# Side-chain edits to an antibody Fv against a bacterial carrier domain-containing protein

The site on this bacterial carrier domain-containing protein mixes glutamate and aspartate with aliphatic side chains displayed on helices. Covering nonpolar surface is generally favorable, but stripping water from nearby carboxylates is costly, and a binder has to reconcile the two.

Target sequence: MDLEKKMELLSELLELEISDFSPETNLDDLEEWDSLAAISYVVMMDEEFGIVANPDDIKKFKTIQDILDTMN

Starting Fv: VH: EVQLVESGGGLVQPGGSLRLSCAASGFTFAIRNMNWVRQAPGKGLEWVGQIRAKIFGGTTHYAESVKGRFTISRDDSKNSLYLQMNSLKTEDTAVYYCARDMQRHGNSIDYWGQGTTVTVSS VL: DIVMTQTPLSLSVTPGQPASISCKSSQSLLNSKGKNLLNWVLQKPGQSPQRLIYEASKRASGVPDRFSGSGSGTDFTLKISRVEAEDVGVYYCMQSLSYPTFGQGTKLEIK

Structure prediction before any mutation:
């Protein structure tokens, strides 16, 4: 899956316009990245990638790029 | 591309039942709250009800005008939203839209289907 | 329920001229985060509704910048700076602070 598609999935998850964030965006600066977003991420990873996301890895995410790196 | 496609509309007598479906694609359906909105002929828009994603509690909510008669359900494995309509009245005649919630921005609606027509007439 | 009242209910505009639609709510639409949960929706002739504005002033993707929303609390305005033929249709305001309720609609026509 290319970067454009991954960013679309994240914009849908966060309910943000593509222009409102980037791979370099710090999650601490993104109020939309909350506990509900993390739970939604787990569901998205299962539905779109067939991956059971590891909760310990989610705690380590610092940027949007960290999330993108898991979407394989 | 986000798509919402309604089906199951038709002609039904008062007191009858009808089930509407909405097939969703182009997004992760399982994480989105979903709405039904209707529009009577020549009239404005009226919210019918909402079903929340399971991660948000999975609860259903209805406009007073349909409470007790309509039931919203979803099947996340089929990316499908349903509206079961019982005890139909002539005032339920409308185009019914499937609508995706922007649940992180209140109960805003960001995408609408094409609609399916329900006619309740003797 | 939150009652939404639109004025005018019908508007006829010469192409290239501005248009303005008012929407009033029976209670404040300001949430605890300071956001005004008011939306504008357009239904073009023969089409399903489409989102124009959310959070009172934010344009949805693909909406031309001649559309602007403003207002706070209970009083909101949609403005079209230069009306074009493609802008014809019915405009609804919709509150999203609770389960949605809609204004009566404003029909925009070209004269």
């Amino acid at each position: 899956m290319d970067l454009e598609k991954k960013m679309e999935l994240l914009s849908e998850l966060l309910e943000l316009e593509i222009s409102d964030f980037s791979p370099e965006t710090n999650l601490d600066d993104l109020e939309e990245w909350d506990s509900l977003a993390a739970i939604s991420y787990v569901v998205m990873m299962d539905e779109e990638f067939g991956i059971v996301a590891n909760p310990d890895d989610i705690k380590k995410f610092k940027t949007i790029q960290d999330i993108l790196d898991t979407m394989n | 591309e986000v798509q919402l496609v309604e089906s199951g509309g038709g002609l039904v007598q008062p007191g009858g039942s009808l089930r509407l479906s909405c097939a969703a694609s182009g997004f992760t359906f399982a994480i989105r709250n979903m709405n039904w909105v209707r529009q009577a002929p020549g009239k404005g828009l009226e919210w019918v009800g909402q079903i929340r994603a399971k991660i948000f509690g999975g609860t259903t909510h209805y406009a007073e005008s349909v409470k007790g008669r309509f039931t919203i359900s979803r099947d996340d494995s089929k990316n499908s939203l349903y509206l079961q309509m019982n005890s139909l009245k002539t005032e339920d005649t409308a185009v019914y839209y499937c609508a995706r919630d922007m649940q992180r921005h209140g109960n805003s609606i960001d995408y609408w289907g094409q609609g399916t027509t329900v006619t309740v007439s003797s | 329920d939150i009652v939404m009242t639109q004025t005018p209910l019908s508007l006829s505009v010469t192409p290239g001229q501005p248009a303005s639609i008012s929407c009033k709510s029976s209670q404040s639409l300001l949430n605890s985060k300071g956001k005004n949960l008011l939306n504008w929706v357009l239904q073009k002739p023969g089409q399903s509704p489409q989102r124009l504005i959310y959070e009172a002033s934010k344009r949805a993707s693909g909406v031309p910048d001649r559309f602007s929303g403003s207002g706070s609390g209970t009083d909101f305005t949609l403005k079209i700076s230069r009306v074009e033929a493609e802008d014809v249709g019915v405009y609804y305001c919709m509150q999203s602070l609770s389960y949605p309720t809609f204004g009566q609609g404003t029909k925009l026509e070209i004269k």

All structures and outcomes described here are computed, and none has been measured in the laboratory. HC and LC mark the binder's heavy and light chains, each numbered sequentially. Every variant is made from and compared with the current lead, initially the starting Fv.

## HC I55M

HC I55, in CDR-H2, rests against target I39. With methionine in its place, predicted affinity is essentially unchanged, and the edit is not kept. The longer side chain also reaches target S40 and V43, but HC Q103 loses its packing against target E15, which may offset the gain.

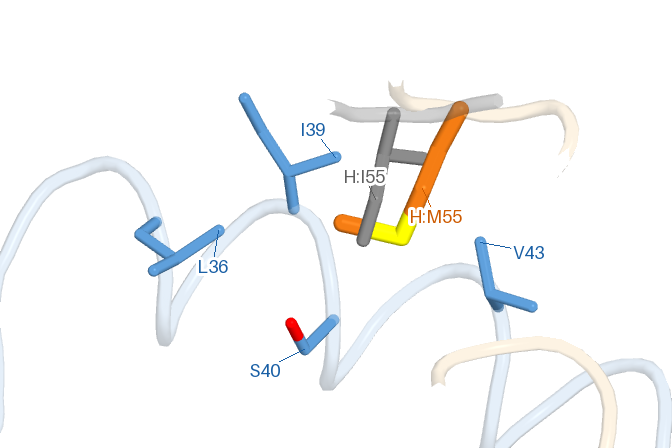
HC I55M, with the old side chain in gray, the new one in orange, and target L36, I39, S40 and V43 in blue. Only one of the repeated predictions is pictured each time, with dashes for its possible hydrogen bonds; the text follows the consensus of the predictions, so the two can differ.

## HC Q103H

In CDR-H3, HC Q103 lies against target E15 and hydrogen-bonds to it through the backbone. The histidine variant is about level by the score, so glutamine stays. The backbone bond survives, the packing is lost, and HC R32 gains a salt bridge to target E15, plausibly an even trade.

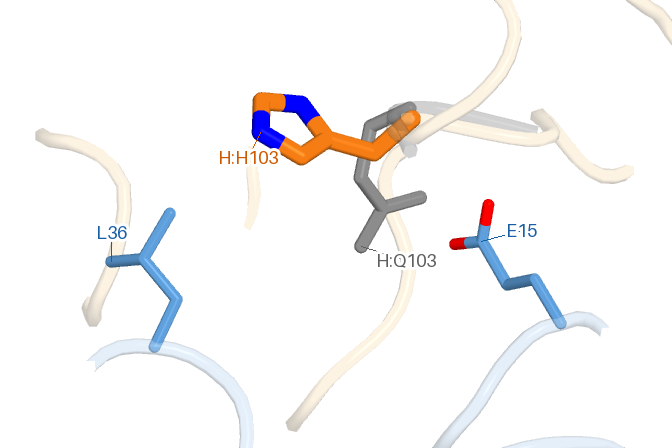
HC Q103H beside target E15 and L36.

## LC R59L

LC R59, in CDR-L2, has no persistent contact with the target. Changing it to leucine is computed to be neutral, and the current lead stands. Leucine makes no lasting contact either, which probably explains the indifference.

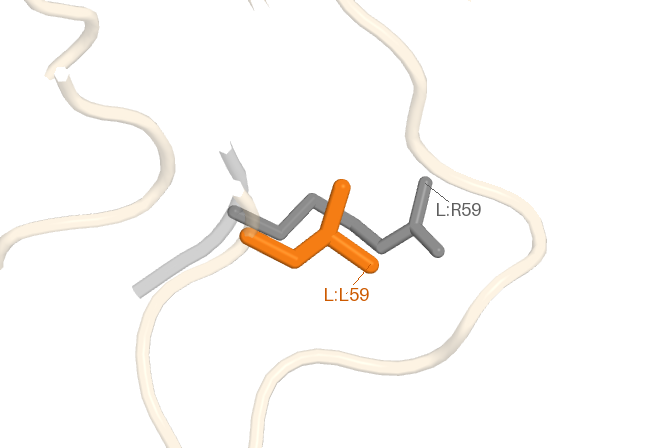
LC R59L, with no target residue near enough to be drawn.

## HC I31R

HC I31, in CDR-H1, sits against target L13, S40 and V43. The arginine variant is predicted to bind far more weakly and is dropped. It cannot be placed reliably on the target. A long, charged side chain probably fits this largely nonpolar patch poorly, despite the target's overall acidity.

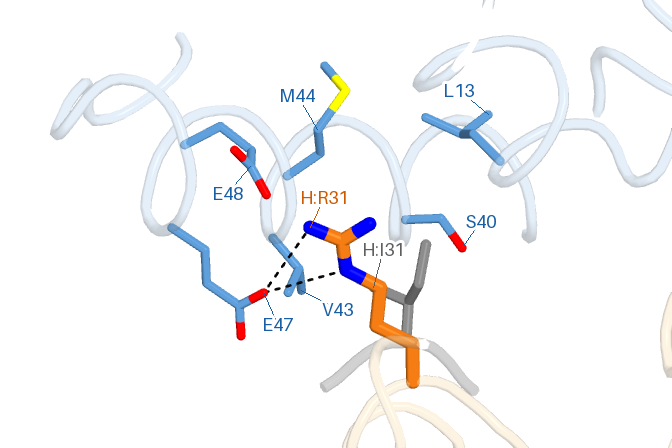
HC I31R among target L13, S40, V43, M44, E47 and E48.

## HC I31S

Serine next replaces the same isoleucine, the partner of target L13, S40 and V43. Predicted affinity decreases, and isoleucine is retained. The binding geometry is uncertain, but serine is likely too small and polar to cover the patch.

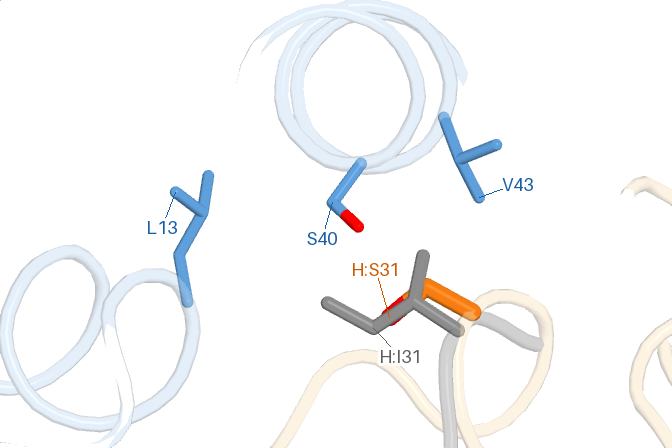
HC I31S with target L13, S40 and V43.

## HC R100N

HC R100, in CDR-H3, forms a salt bridge with target E12. Asparagine here is computed to be strongly unfavorable and is not adopted. No dependable arrangement of the complex emerges. A short, neutral amide presumably cannot replace arginine as the partner of that carboxylate.

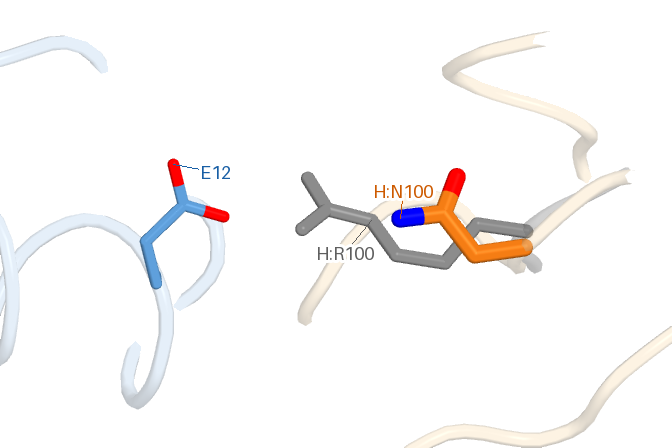
HC R100N near target E12, with the variant overlaid on the current lead's pose.

## HC R32G

HC R32, in CDR-H1, pairs with the charge of target E12, hydrogen-bonds to its backbone and leans on target E15. The glycine variant is inferior by the score and is set aside. Its placement is unresolved, although glycine can supply none of these side-chain interactions and may also loosen the loop.

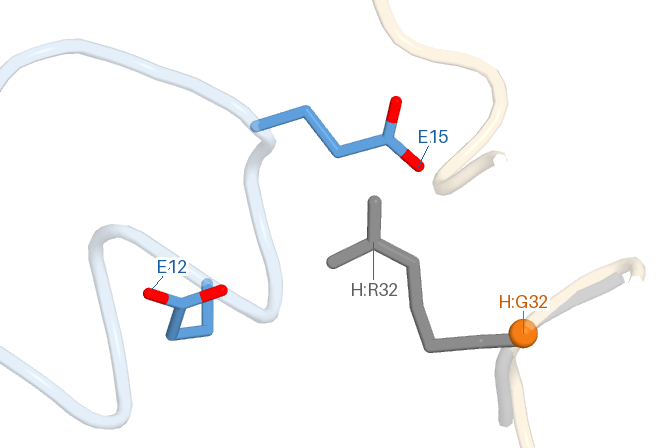
HC R32G near target E12 and E15, with the variant superimposed on the current lead's pose.

## HC Q103L

Leucine replaces HC Q103, which touches target E15 and bonds to it through the backbone. The modelled interface improves, and this variant becomes the current lead. HC L103 keeps both interactions and extends to target L36. HC R32 gains a salt bridge to target E15, and HC R104 a hydrogen bond to the backbone of target L13.

In exchange, both arginines lose their packing against target E15, HC I31 loses contact with target L13, and acidic HC D110 comes close to target E15. The added nonpolar contact and the new polar bonds probably outweigh these costs.

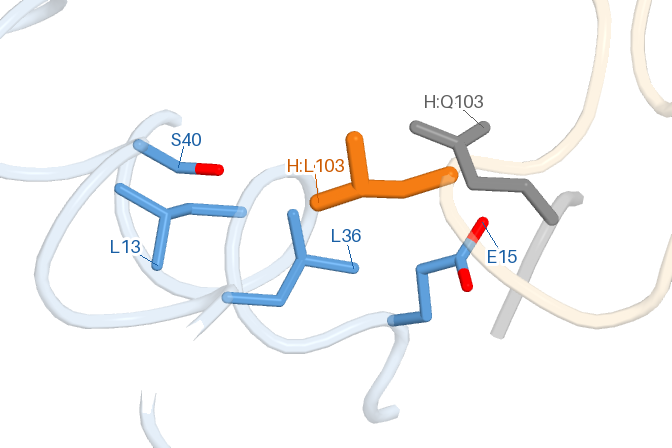
HC Q103L with target L13, E15, L36 and S40.

## HC R100S

HC R100, still paired with target E12, is changed to serine. Predicted affinity decreases sharply, so arginine remains. The variant has no trustworthy bound geometry. Together with the asparagine result, this suggests that the position needs arginine's charge and reach, and that polarity alone is insufficient.

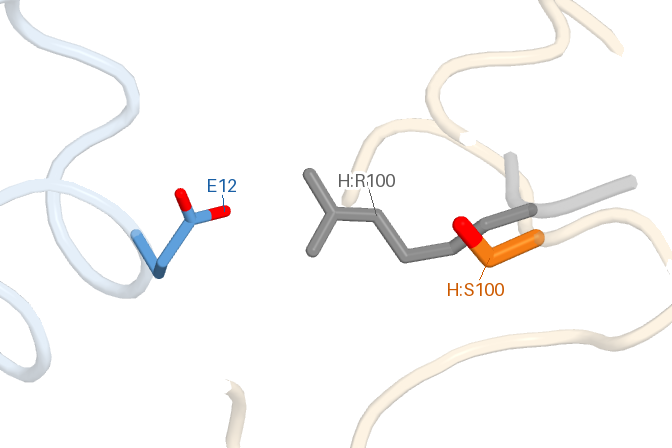
HC R100S beside target E12.

## HC R104G

HC R104, in CDR-H3, forms a salt bridge with target D34, hydrogen-bonds to the backbone of target L13 and E32, and touches target L36. Its own backbone bonds to target E15. The glycine variant is far inferior by the score and is discarded. Its contacts cannot be assigned with confidence, but removing the side chain likely dismantles most of this network.

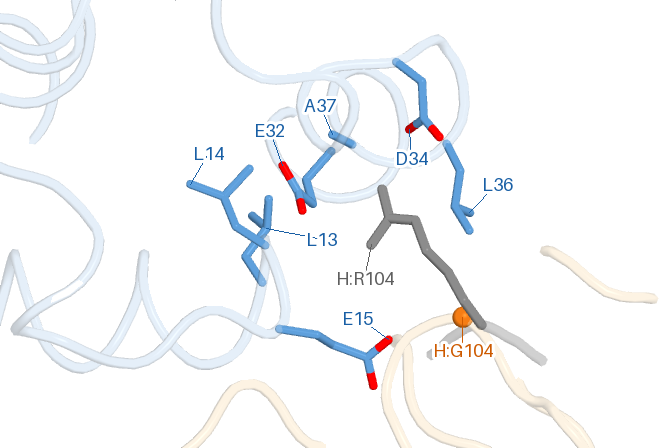
HC R104G overlaid on the current lead's pose, among target L13, L14, E15, E32, D34, L36 and A37.

## HC L103R

HC L103 contacts target E15 and L36, with a backbone bond to the former. With arginine here, the Fv is predicted to bind more weakly, and leucine is kept. Arginine preserves the backbone bond and the contact with target L36, but neither packs against target E15 nor forms a salt bridge with it.

Hydrogen bonds from HC R104 to target L13 and from LC S61 to target E17 also disappear. These losses seem to outweigh extra packing by HC R32 and HC I55 and the separation of HC D110 from target E15.

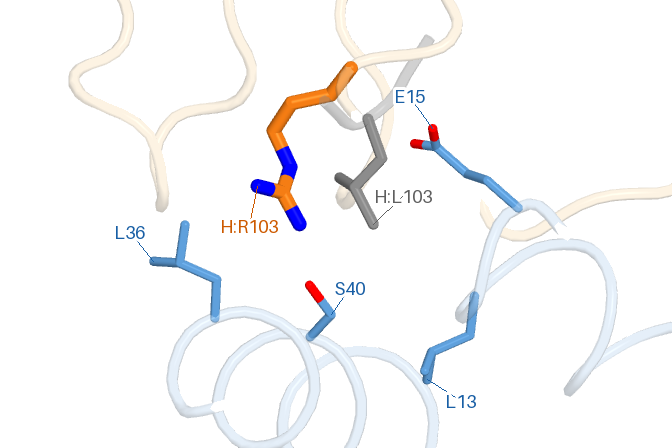
HC L103R with target L13, E15, L36 and S40.

## HC I55M alongside HC L103

Methionine again replaces HC I55, which touches target I39, now in a design carrying HC Q103L. Predicted affinity increases, and the edit is carried forward. Methionine spans target I39, S40 and V43 as before, but this time no contact is lost elsewhere. The value of its extra reach therefore appears to depend on the residue at HC position 103.

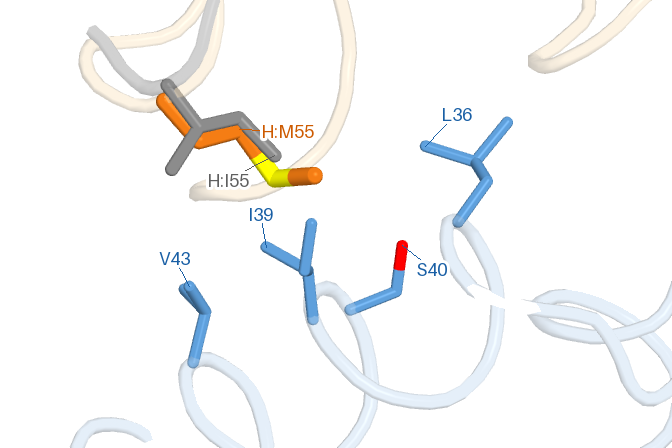
HC I55M facing target L36, I39, S40 and V43.

## HC I31N

In the current lead, HC I31 lies against target S40 and V43. Substituting asparagine is computed to be highly unfavorable, and the edit is rejected. No reliable complex is obtained. Since asparagine is close to isoleucine in size, polarity is the likeliest liability it shares with serine and arginine.

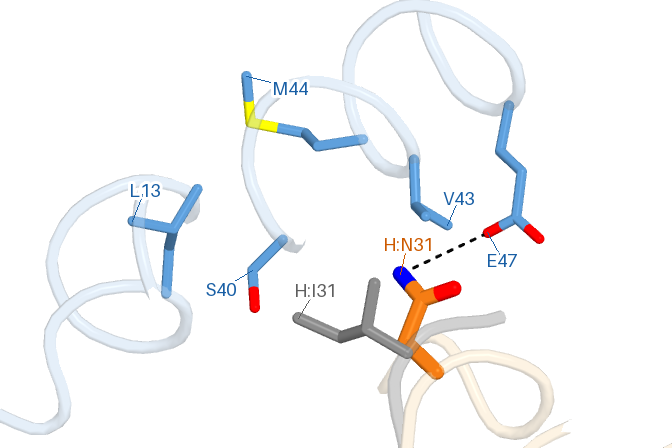
HC I31N among target L13, S40, V43, M44 and E47.

## HC F56L

HC F56, in CDR-H2, presses against target L36. The modelled interface deteriorates with leucine, so phenylalanine stays. Leucine only grazes target L36, and framework residue HC V2 loses contact with target E12. The larger aromatic ring probably closes a gap that leucine leaves open.

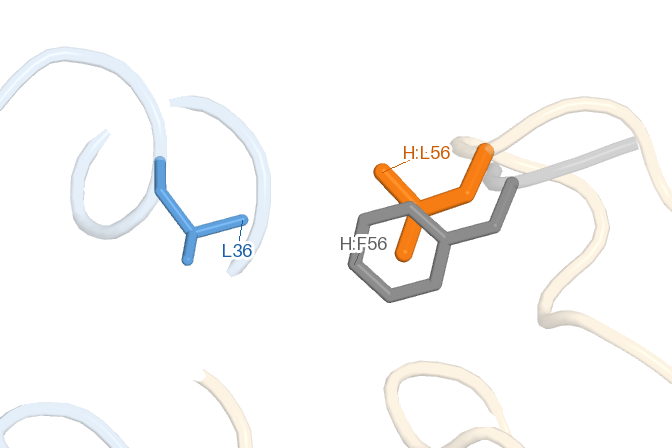
HC F56L next to target L36.

## HC Y111K

HC Y111, in CDR-H3, makes no sustained contact with the target. The lysine variant is predicted to bind more tightly and becomes the current lead. Lysine has no steady partner either, so direct contacts do not explain the gain. Longer-range attraction to the acidic target is one possibility.

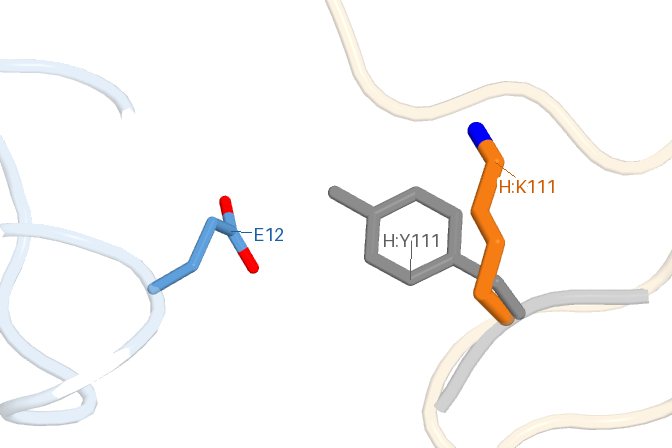
HC Y111K with target E12.

## HC G106Q

HC G106, also in CDR-H3, lacks any stable target contact. Glutamine here is superior by the score and joins the current lead. It does not engage the target consistently, leaving the result unexplained by contacts. Replacing glycine may restrict the loop's flexibility.

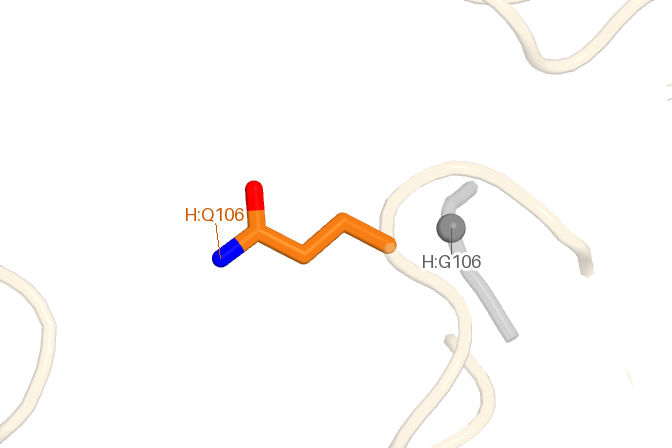
HC G106Q, with no target residue close enough to show.

## HC F56L alongside HC Q106 and HC K111

Leucine is substituted for HC F56, the neighbor of target L36, in the updated design. Predicted affinity decreases, and the edit is not kept. Leucine again only brushes target L36, and a contact regained between HC M55 and target V43 apparently does not compensate. The preference for the ring holds in both backgrounds.

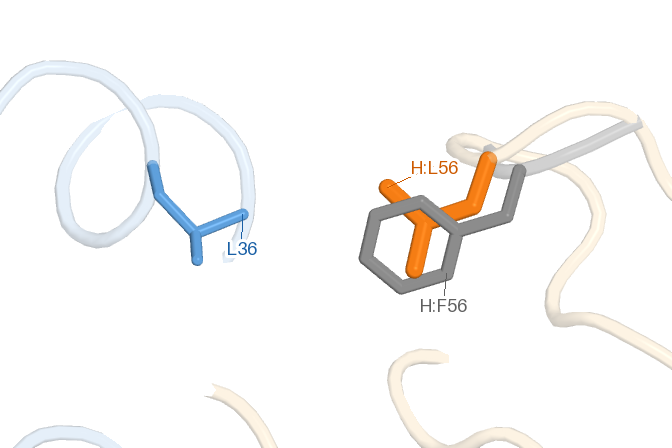
HC F56L beside target L36.

## The design with HC I55M, Q103L, G106Q and Y111K

The best design overall carries these four HC edits and an unchanged LC. It is predicted to bind far more tightly than the starting Fv, and its interface is modelled with confidence.

Final Fv: VH: EVQLVESGGGLVQPGGSLRLSCAASGFTFAIRNMNWVRQAPGKGLEWVGQIRAKMFGGTTHYAESVKGRFTISRDDSKNSLYLQMNSLKTEDTAVYYCARDMLRHQNSIDKWGQGTTVTVSS VL: DIVMTQTPLSLSVTPGQPASISCKSSQSLLNSKGKNLLNWVLQKPGQSPQRLIYEASKRASGVPDRFSGSGSGTDFTLKISRVEAEDVGVYYCMQSLSYPTFGQGTKLEIK

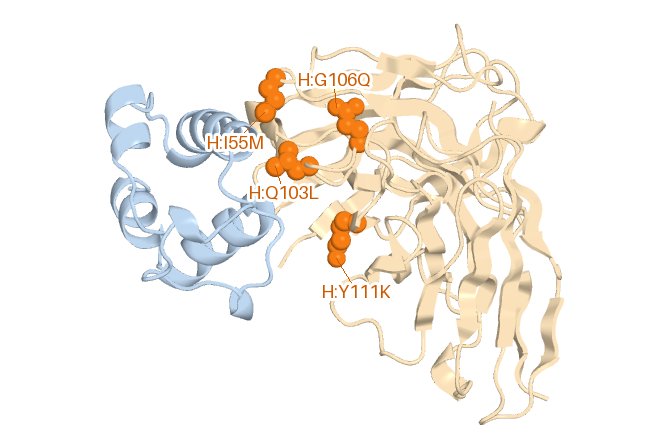
The final complex, with the target in pale blue, the binder in pale orange and the side chains that differ from the start as orange spheres.

## What the predictions favor against this target

The predictions favor arginines placed against specific carboxylates: HC R32 at target E12 and E15, HC R100 at target E12, and HC R104 at target D34 and the nearby backbone. On the helical surface they favor nonpolar side chains with enough reach. In the final model, HC I31 meets target S40 and V43, HC M55 meets target I39, aromatic HC F56 meets target L36, and HC L103 meets target L13 and L36. HC Q106 and HC K111 are also favored, for reasons the contacts leave open.

The edits to avoid are those that trade the anchoring arginines for small neutral residues, put polar or charged groups at HC position 31, or reduce HC F56 to leucine. Adding positive charge indiscriminately is also disfavored: at HC positions 31 and 103, aliphatic side chains are predicted to bind more tightly than arginine, even against so acidic a target.